The target is a glutamine amidotransferase domain-containing protein from unclassified Candidatus Aminicenantes, possibly just one domain of it.

Target sequence: MKMKRSLPVKVAIIDNSLFPEIYRPVVHWSKYLTVPWQAFRARERQWPSLNQDFTHFILTGSEATILEKELWVEEETELLRQLVDRGYPVLGSCWGHQLLAVALIGEQAVRRCEQPEIGWIEVKVTNPSSIIGASDNFYSFSIHFDEVCQVNDEFEVIATSPLCPIQAMAMKKKPVWGIQFHPEIEVDEAREFLQLLIENGIGETKYFERALTSSPQDSGQVKVIIHNFLKSTRREP

Starting binder: FSFVLLFRLLVHFVRKLLEAAEAGDLTEAGREELDREFRDVERSAEAVRADDDLSEEDKRTFAELVEEFEEAAERYREVMR

The predicted pose of the binder on its target:
């Protein structure tokens, strides 16, 4: 009896959201998954077992700030280190991108933005990679108040924007990527989210209103990113 | 989110929980779920209040938000007693 070289692709979505009434990143990401997937709510301390047949891991954004001291954050940090040590493909977005940097580099790798980056931004590709491909610059939705500000020699910076020096990063020898932007949030979903925050008195009106009145631009990069991510394979040490 | 933005969200949710509690007519399961959500909101508020790296402007805004939160949370506890 021969074992296959690789398992069928199955995605674990680590859902870092706090309040499903306003932010449901599983809905955003799962639209682009044509393979089996299962979501795990990090705040509820639900974790995939590494004995299960998950092959790929997505870490979502969160309403949390990046350096909050919560047990579920500590547990996710340890899970991420194990996933990376075992060579699993991992993609972190926004808060998840920042958590990867904290877990693998240290708390000094993240900081508060000088200016929040909110709206549809132009992302400059600075180094072609297996996740972004050899694409030209593209546009994607962004909303973040913290950022990754440095990497170590295990990572390379693969994208930037005028306000955020590290829009994307990749490990050099493992299938691990972080992206600061939100390619998974479609224009109408982003507008509804910003409007909901403003209407409930939650948002910082000037930044959110400027984003709402701008001409939204979305290059659809999520399809390229997901395609390349799902083609990546586990790399044992 | 920024700390101020996250705390505005917490104030929003504790007020929603209070509205649900004041509406009354909760089943035992409904009451238990509401209390679980309330404890989650309280835990998040405690985590944010422990942070001491705020600007002076943000500290003033934050103090006002903390007062709003505590007022709604105390009312919630009174209704659910």
């Amino acid at each position: 009896m021969k074992m296959k070289r690789s398992l069928p692709v199955k995605v674990a979505i680590i859902d870092n959201s706090l309040f499903p009434e306003i932010y449901r990143p599983v809905v955003h990401w799962s639209k682009y998954l044509t393979v089996p997937w299962q979501a795990f709510r990090a705040r509820e301390r639900q974790w995939p077992s590494l004995n299960q047949d998950f092959t790929h891991f997505i870490l979502t954004g969160s309403e949390a700030t990046i350096l909050e001291k919560e047990l579920w954050v500590e547990e996710e940090t340890e899970l991420l280190r194990q996933l990376v040590d075992r060579g699993y493909p991992v993609l972190g977005s926004c808060w998840g991108h920042q958590l990867l940097a904290v877990a693998l580099i240290g708390e000094q790798a993240v900081r508060r933005c000088e200016q929040p980056e909110i709206g549809w931004i132009e992302v400059k590709v600075t180094n072609p990679s297996s996740i972004i491909g050899a694409s030209d610059n593209f546009y994607s939705f962004s909303i973040h108040f913290d950022e990754v500000c440095q990497v170590n020699d295990e990572f390379e910076v693969i994208a930037t924007s005028p306000l955020c020096p590290i829009q994307a990063m990749a490990m050099k020898k493992k299938p691990v990527w972080g992206i600061q932007f939100h390619p998974e949030i479609e224009v109408d979903e982003a507008r509804e989210f910003l409007q909901l925050l403003i209407e409930n008195g939650i948002g910082e009106t000037k930044y959110f209103e400027r984003a709402l009145t701008s001409s939204p631009q979305d290059s659809g990069q999520v399809k390229v990113i997901i395609h390349n991510f799902l083609k990546s394979t586990r790399r044992e040490p | 989110f920024s700390f101020v933005l996250l705390f505005r969200l917490l104030v929003h949710f504790v007020r929603k929980l209070l509205e649900a509690a004041e509406a009354g007519d909760l089943t035992e399961a409904g009451r238990e779920e509401l209390d679980r959500e309330f404890r989650d909101v309280e835990r998040s508020a405690e985590a944010v209040r422990a942070d001491d790296d705020l600007s002076e402007e943000d500290k003033r805004t934050f103090a006002e938000l903390v007062e709003e939160f505590e007022e709604a949370a105390e009312r919630y506890r009174e209704v659910m007693r």

Every structure and binding outcome here comes from computation rather than experiment.

## Trial 1: positions 9 and 36

Gain, loss or no change from p.Leu9Glu/p.Arg36Gln? A large predicted loss. Leu9, on the binder's first helix, sits among the target's Phe19, Ile22, Glu63 and Ile202, while Arg36, on the second, only grazes target Glu44. The variant has no reliable bound model. Placing a carboxylate among greasy side chains, next to another acid, is the likelier cause.

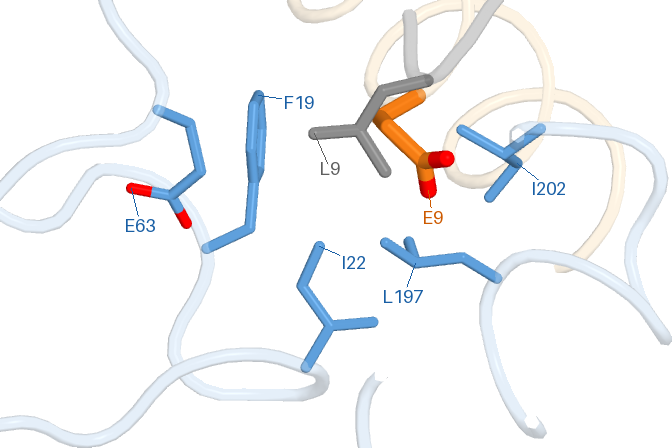
The p.Leu9Glu variant is laid onto the earlier pose near target Phe19, Ile22, Glu63 and Ile202, with the old side chain gray, the new one orange and target residues blue. Dashes in these pictures mark polar contacts in a single prediction; some don't hold up in repeat predictions, and the text doesn't count them.

## Trial 2: positions 1 and 6

Were the binder to carry p.Phe1Ile/p.Leu6Phe, how would it fare against the running best? Likely far worse, with no convincing placement predicted. The binder's N-terminal Phe1 rests against target Glu63, Phe193 and Leu197, and Leu6 brushes several residues, including target Ala64 and Thr65. Isoleucine may underfill the first site, or phenylalanine may crowd the second.

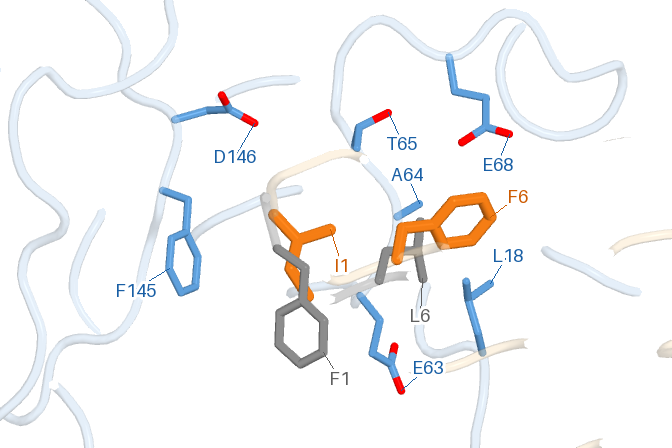
The p.Phe1Ile/p.Leu6Phe substitutions appear with target Glu63, Ala64, Thr65 and Phe145.

## Trial 3: positions 2 and 43

How does p.Ser2Leu/p.Arg43Asp affect binding strength? Predicted strength falls sharply, and the pose becomes uncertain. Binder Ser2 lies against target Phe145. Binder Arg43, on the second helix, forms a salt bridge with target Glu70, though it also sits near the target's own Arg43. Aspartate could turn that bridge into a repulsion, and leucine may be too bulky at position 2.

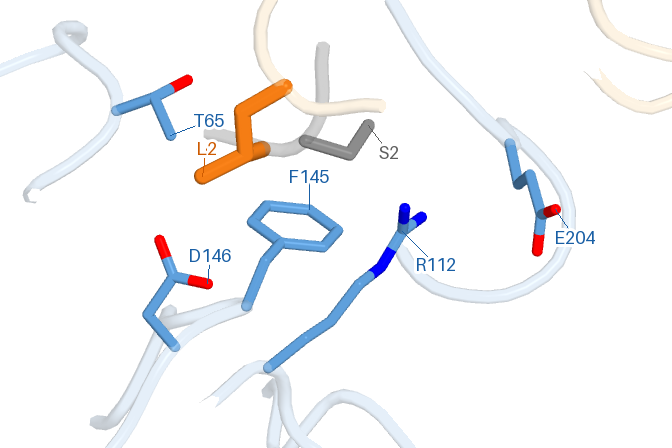
The p.Ser2Leu substitution is shown near target Thr65, Phe145 and Asp146.

## Trial 4: positions 13 and 43

Relative to the running best, would p.Phe13Arg/p.Arg43Tyr be expected to raise or lower binding? Lower it greatly, most likely, and no dependable complex emerges. Binder Phe13 covers target Phe19 and Glu21. Arginine might pair with that glutamate but gives up the aromatic ring, while tyrosine at 43 cannot keep the salt bridge to target Glu70.

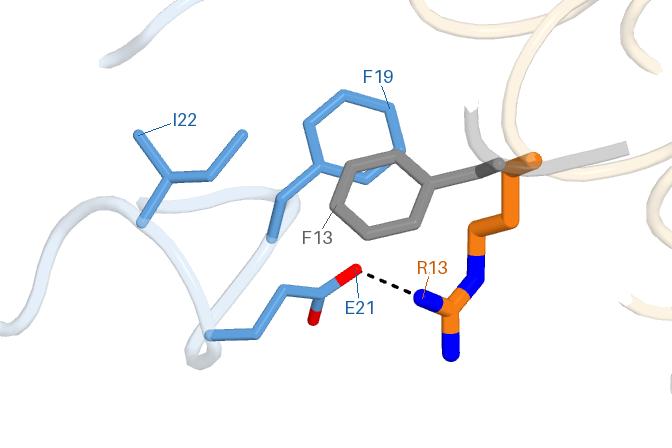
The p.Phe13Arg substitution appears beside target Phe19, Glu21 and Ile22.

## Trial 5: positions 1 and 43

What does p.Phe1Asn/p.Arg43Trp do to the strength of the complex? It is predicted to weaken it greatly, leaving the binding mode unresolved. Small, polar asparagine is a poor substitute for a ring against target Phe193 and Leu197, and tryptophan offers target Glu70 no charge. Either could be responsible.

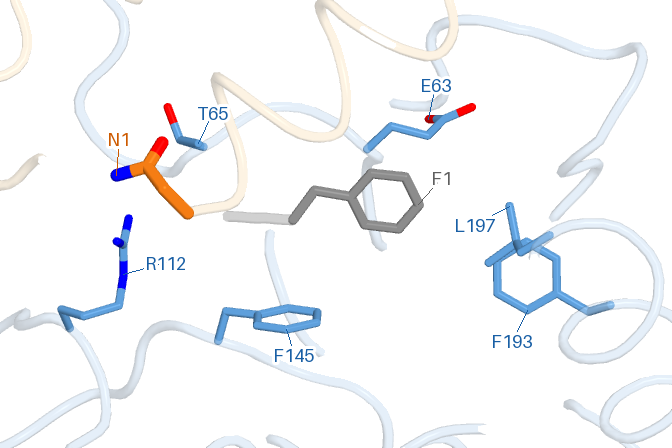
The p.Phe1Asn variant is overlaid on the earlier pose near target Glu63, Phe193 and Leu197.

## Trial 6: positions 12 and 13

Is p.His12Leu/p.Phe13Lys a gain, a loss or neither? A large predicted loss, without a trustworthy pose. On the binder's first helix, His12 touches target Asn200 and Phe13 touches target Phe19 and Glu21. Leucine removes a polar partner for the asparagine. Lysine, like arginine before it, suggests that a positive charge near Glu21 may not make up for the ring.

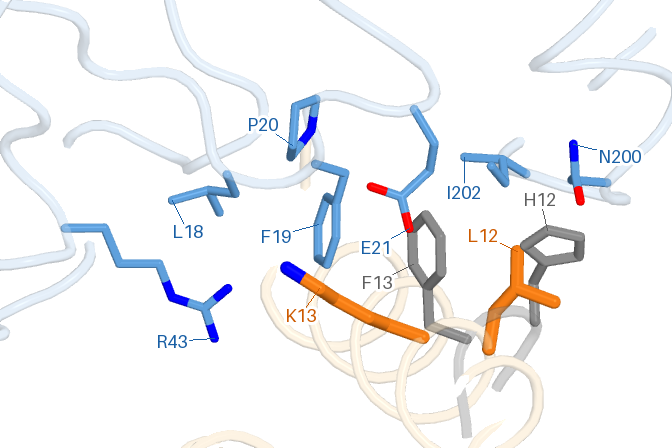
The p.His12Leu/p.Phe13Lys substitutions are drawn with target Phe19, Glu21, Asn200 and Ile202.

## Trial 7: positions 8 and 17

How would a binder carrying p.Arg8Asn/p.Leu17Phe fare against the running best? Far better, by prediction. Binder Arg8 leans on target Ile202; asparagine keeps that contact and hydrogen-bonds to the backbone of target Gly201. Leu17 has no stable partner, whereas Phe17 reaches target Phe19.

Elsewhere, binder Leu6, Phe13 and Glu37 gain contact with target Ala64, Ile22 and Phe19, respectively. The first helix seems to seat more fully, though neither substitution can take sole credit. Both are carried forward in the new running best.

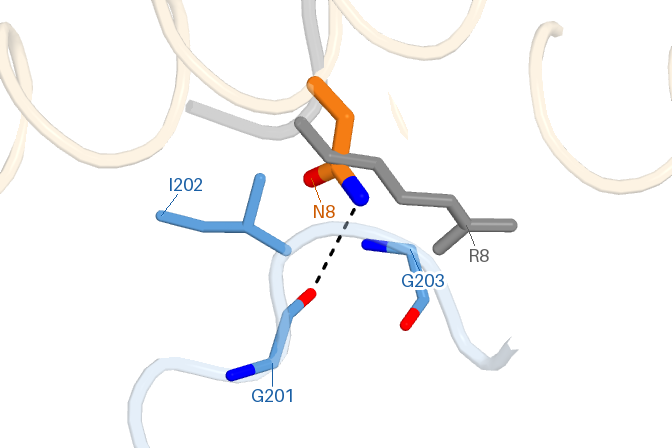
The p.Arg8Asn substitution is shown beside target Gly201, Ile202 and Gly203.

## Trial 8: positions 1 and 13

What is the impact of p.Phe1Met/p.Phe13Met on binding strength? A steep predicted decrease, with no credible placement. In the running best, binder Phe1 lies against target Glu63, Phe145, Phe193 and Leu197, and its backbone hydrogen-bonds to those of Glu63 and Ala64. Binder Phe13 spans target Phe19, Glu21 and Ile22. Methionine is also hydrophobic, so a flat, rigid shape may matter at one or both sites.

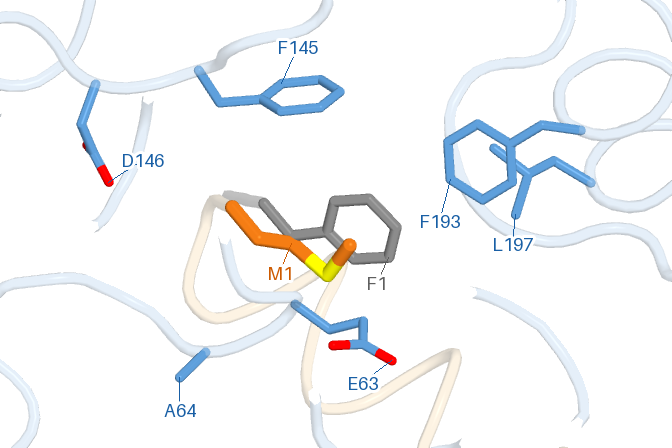
The p.Phe1Met substitution appears among target Glu63, Phe145, Phe193 and Leu197.

## Trial 9: positions 1 and 8

Should p.Phe1Gln/p.Asn8Gln raise or lower binding? It is expected to lower it considerably, and the binder's position becomes unclear. Glutamine at 1 brings a polar amide to the target's largely hydrophobic pocket. At 8, the longer side chain might disturb the hydrogen bond to target Gly201, although the lost ring seems the bigger change.

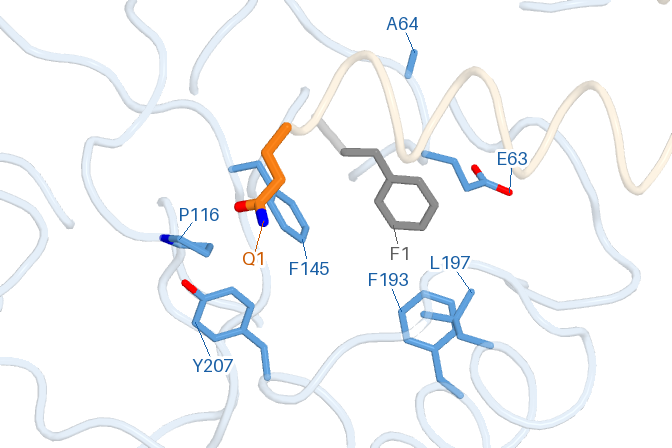
The p.Phe1Gln variant is superimposed on the earlier pose near target Glu63, Phe145, Phe193 and Leu197.

## Trial 10: positions 1 and 5

What does p.Phe1Met/p.Leu5Met do to the complex? It weakens it in the prediction, though less severely than the earlier losses. Binder Met1 touches target Glu63 and Ile202 but loses Phe145, Phe193, Leu197 and the backbone hydrogen bonds. On the first helix, Met5 keeps Leu5's contact with target Phe145 and trades Ile202 for Gly203 and Phe208. These new contacts apparently do not make up for those lost.

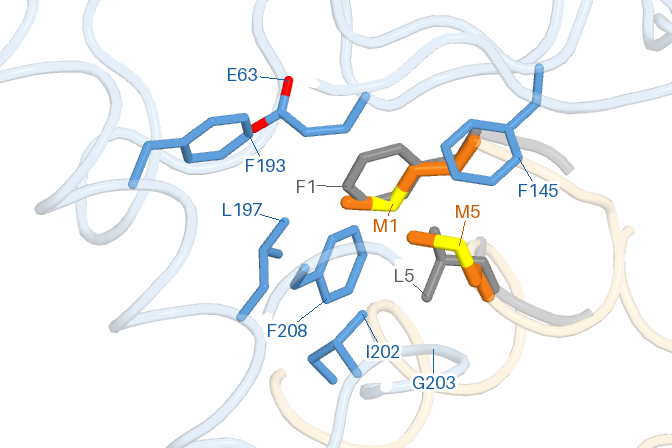
The p.Phe1Met/p.Leu5Met substitutions are drawn with target Glu63, Phe145, Phe193, Ile202 and Phe208.

## Trial 11: positions 1 and 12

Gain, loss or no change from p.Phe1Met/p.His12Val? A large computed loss. Binder Met1 keeps target Glu63 and Phe145, with backbone hydrogen bonds to Ala64 and Thr65, but again misses Phe193 and Leu197. His12 hydrogen-bonds to target Asn200 and touches Ile202; Val12 merely rests on Asn200.

Binder Lys16 picks up a hydrogen bond to Asn200, but Ser2 leaves target Phe145 and Phe3 leaves target Leu67 and Glu68. The grip seems to loosen at both sites.

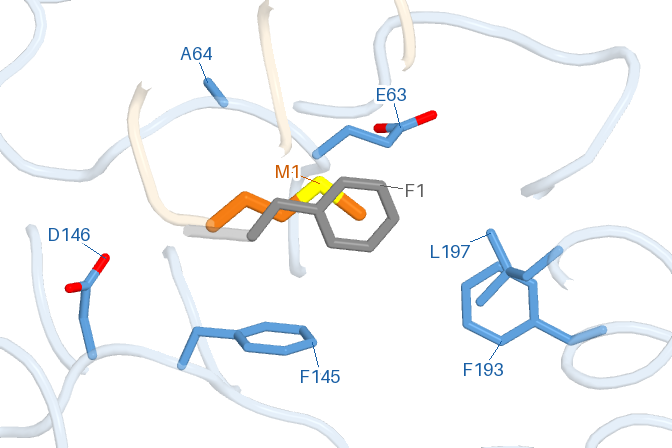
The p.Phe1Met substitution is shown with target Glu63, Ala64, Phe145, Phe193 and Leu197.

## Trial 12: positions 1 and 5

With p.Phe1Leu/p.Leu5Gln, how would the binder compare with the running best? Likely far worse, with no well-defined complex predicted. Binder Phe1 and Leu5 both touch target Phe145, and Leu5 also meets Ile202. Shrinking one and making the other polar plausibly undermines their shared hydrophobic patch.

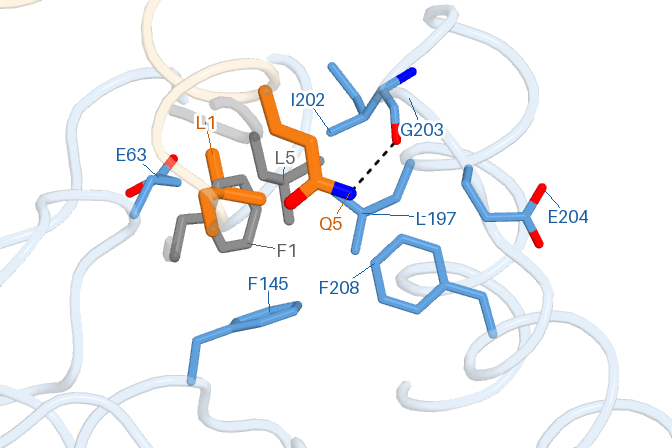
The p.Phe1Leu/p.Leu5Gln substitutions appear near target Glu63, Phe145, Leu197 and Ile202.

## Trial 13: positions 1 and 33

How does binding strength respond to p.Phe1Met/p.Glu33Ser? It drops steeply in the prediction, and no firm pose is found. Glu33, on the binder's second helix, has no lasting contact with the target, so suspicion falls on removing Phe1 from beside target Phe193 and Leu197. Serine could also destabilize the helix, so this remains an inference.

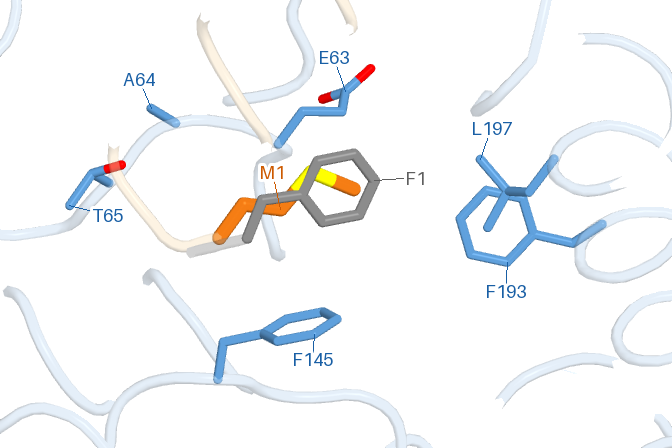
The p.Phe1Met substitution is drawn beside target Glu63, Thr65, Phe145 and Phe193.

## Trial 14: positions 1 and 3

Would p.Phe1Leu/p.Phe3Tyr be expected to raise or lower binding? Lower it greatly, most likely. Binder Leu1 retains target Glu63 and Phe145 and makes backbone hydrogen bonds with Glu63 and Thr65, but no longer reaches Phe193 or Leu197. Phe3, on the first helix, covers target Thr65, Leu67 and Glu68, whereas Tyr3 keeps only Thr65. Binder Ser2, His12 and Phe13 also shed contacts, suggesting that changes at the tip unsettle the helix beyond it.

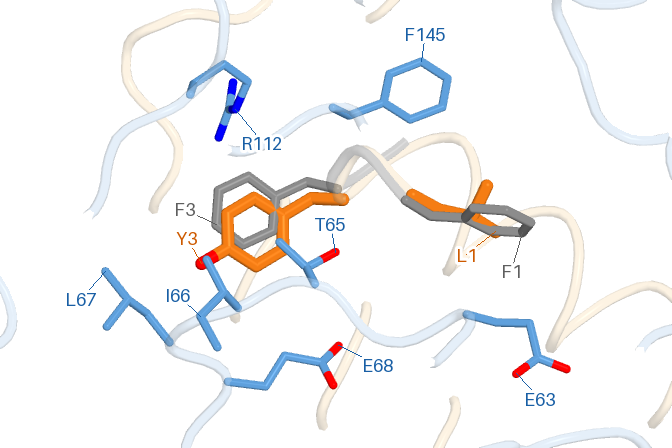
The p.Phe1Leu/p.Phe3Tyr substitutions are shown with target Glu63, Thr65, Leu67, Glu68 and Phe145.

## Trial 15: positions 43 and 47

What does p.Arg43Lys/p.Ala47Glu do to the strength of the complex? It weakens it greatly, according to the model. Binder Lys43 preserves arginine's packing and salt bridge with target Glu70. Further along the second helix, Ala47 rests on target Glu68, but Glu47 only skims Lys69. Binder Arg36 also loses its salt bridge to target Glu44, and Glu37 leaves target Phe19. An added acid near Glu68 and Glu70 may push this helix aside, though lysine could contribute.

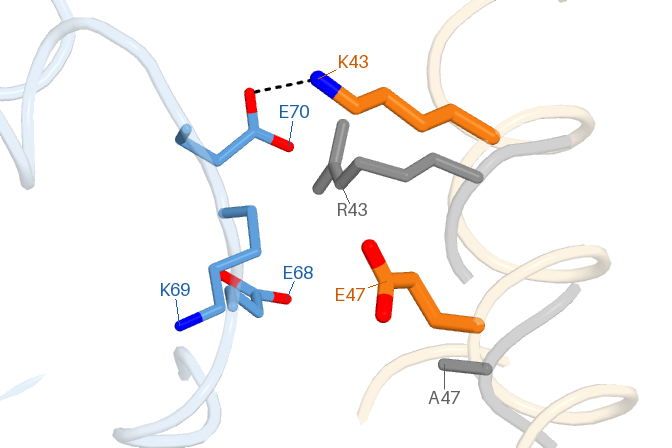
The p.Arg43Lys/p.Ala47Glu substitutions appear beside target Glu68, Lys69 and Glu70.

## Trial 16: positions 9 and 17

Does p.Leu9Arg/p.Phe17Trp bring a gain, a loss or no change? A large predicted loss, with the binder no longer reliably placed. Binder Leu9 nestles among target Phe19, Glu63 and Ile202. Both charges have now accompanied heavy losses here, suggesting a need for a nonpolar side chain despite the nearby acid. Tryptophan at 17 might also crowd target Phe19.

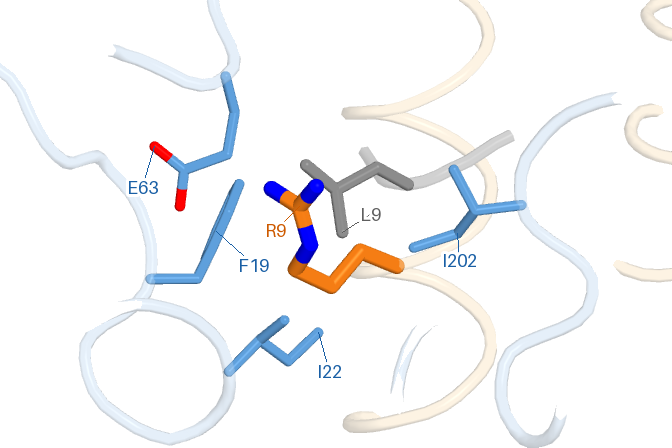
The p.Leu9Arg substitution is shown among target Phe19, Ile22, Glu63 and Ile202.

## Trial 17: positions 8 and 17

Were the binder to carry p.Asn8Arg/p.Phe17Lys, how would it fare? Likely far worse than the running best, by prediction. Binder Arg8 matches asparagine's hydrogen bond to target Gly201 and its contact with Ile202, but Lys17 loses hold of target Phe19. Binder Glu37 also leaves Phe19, Arg36 loses its bridge to target Glu44, and Phe1 loses its backbone bond to target Glu63. The contacts point toward position 17, without isolating it.

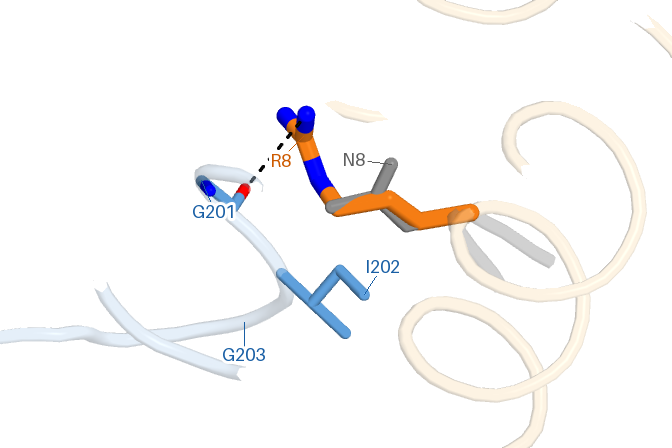
The p.Asn8Arg substitution is drawn next to target Gly201, Ile202 and Gly203.

## Trial 18: positions 10 and 41

What is the impact of p.Leu10Arg/p.Val41Ser on binding strength? Predicted strength increases. On the binder's first helix, Arg10 keeps leucine's contact with target Phe19 and adds salt bridges to Glu68 and Glu70. Its hydrocarbon stem can lie against the ring while its charged tip reaches the acids, which plausibly outweighs binder Ala47 losing touch with Glu68. Neither valine nor serine at 41, on the second helix, engages the target steadily, though an indirect effect is possible. Both substitutions are kept.

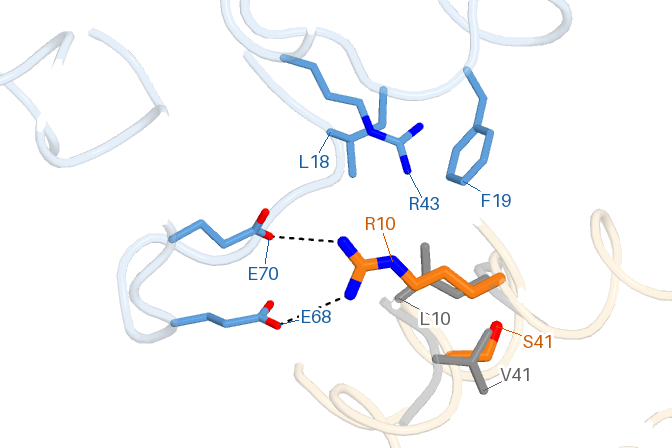
The p.Leu10Arg/p.Val41Ser substitutions appear with target Phe19, Arg43, Glu68 and Glu70.

## What the predictions favor

The best design overall carries p.Arg8Asn/p.Leu10Arg/p.Leu17Phe/p.Val41Ser. It is predicted to bind far better than the starting design, through a confidently modelled interface.

Final binder: FSFVLLFNLRVHFVRKFLEAAEAGDLTEAGREELDREFRDSERSAEAVRADDDLSEEDKRTFAELVEEFEEAAERYREVMR

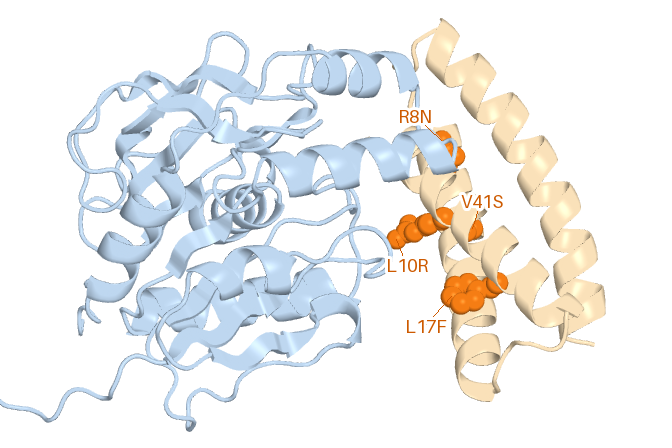
The whole final complex shows the target in pale blue and the binder in pale orange, with side chains that differ from the start as orange spheres.

Because substitutions always come in pairs, lessons about single positions are inferences. The predictions favor phenylalanine at binder position 1, against target Phe145, Phe193 and Leu197, with its backbone bonded to Glu63 and Ala64. Along the first helix, they favor keeping Phe3, Leu5, Leu6, Leu9 and Phe13 as a hydrophobic face over target Phe19, Ile22, Ile202 and the loop from Glu63 to Glu68. Phenylalanine also fares best at 17, although its contact with Phe19 does not persist in the final model.

Around that core, the models favor polar partners: binder Asn8 bonds to the target backbone, at Gly203 in the final design, and His12 bonds to target Asn200. Arginines at binder positions 10 and 43 complement target Glu68 and Glu70. Further salt bridges join binder Lys16 to target Glu21, binder Arg36 to target Glu44, and binder Glu37 and Asp40 to target Arg43.

The predictions argue against replacing the ring at 1 or 13, even with another hydrophobic side chain, against a charge at 9, and against an acid at 43 or 47. Added charge looks most useful where, as at position 10, it reaches an opposite charge while preserving the packing beneath it.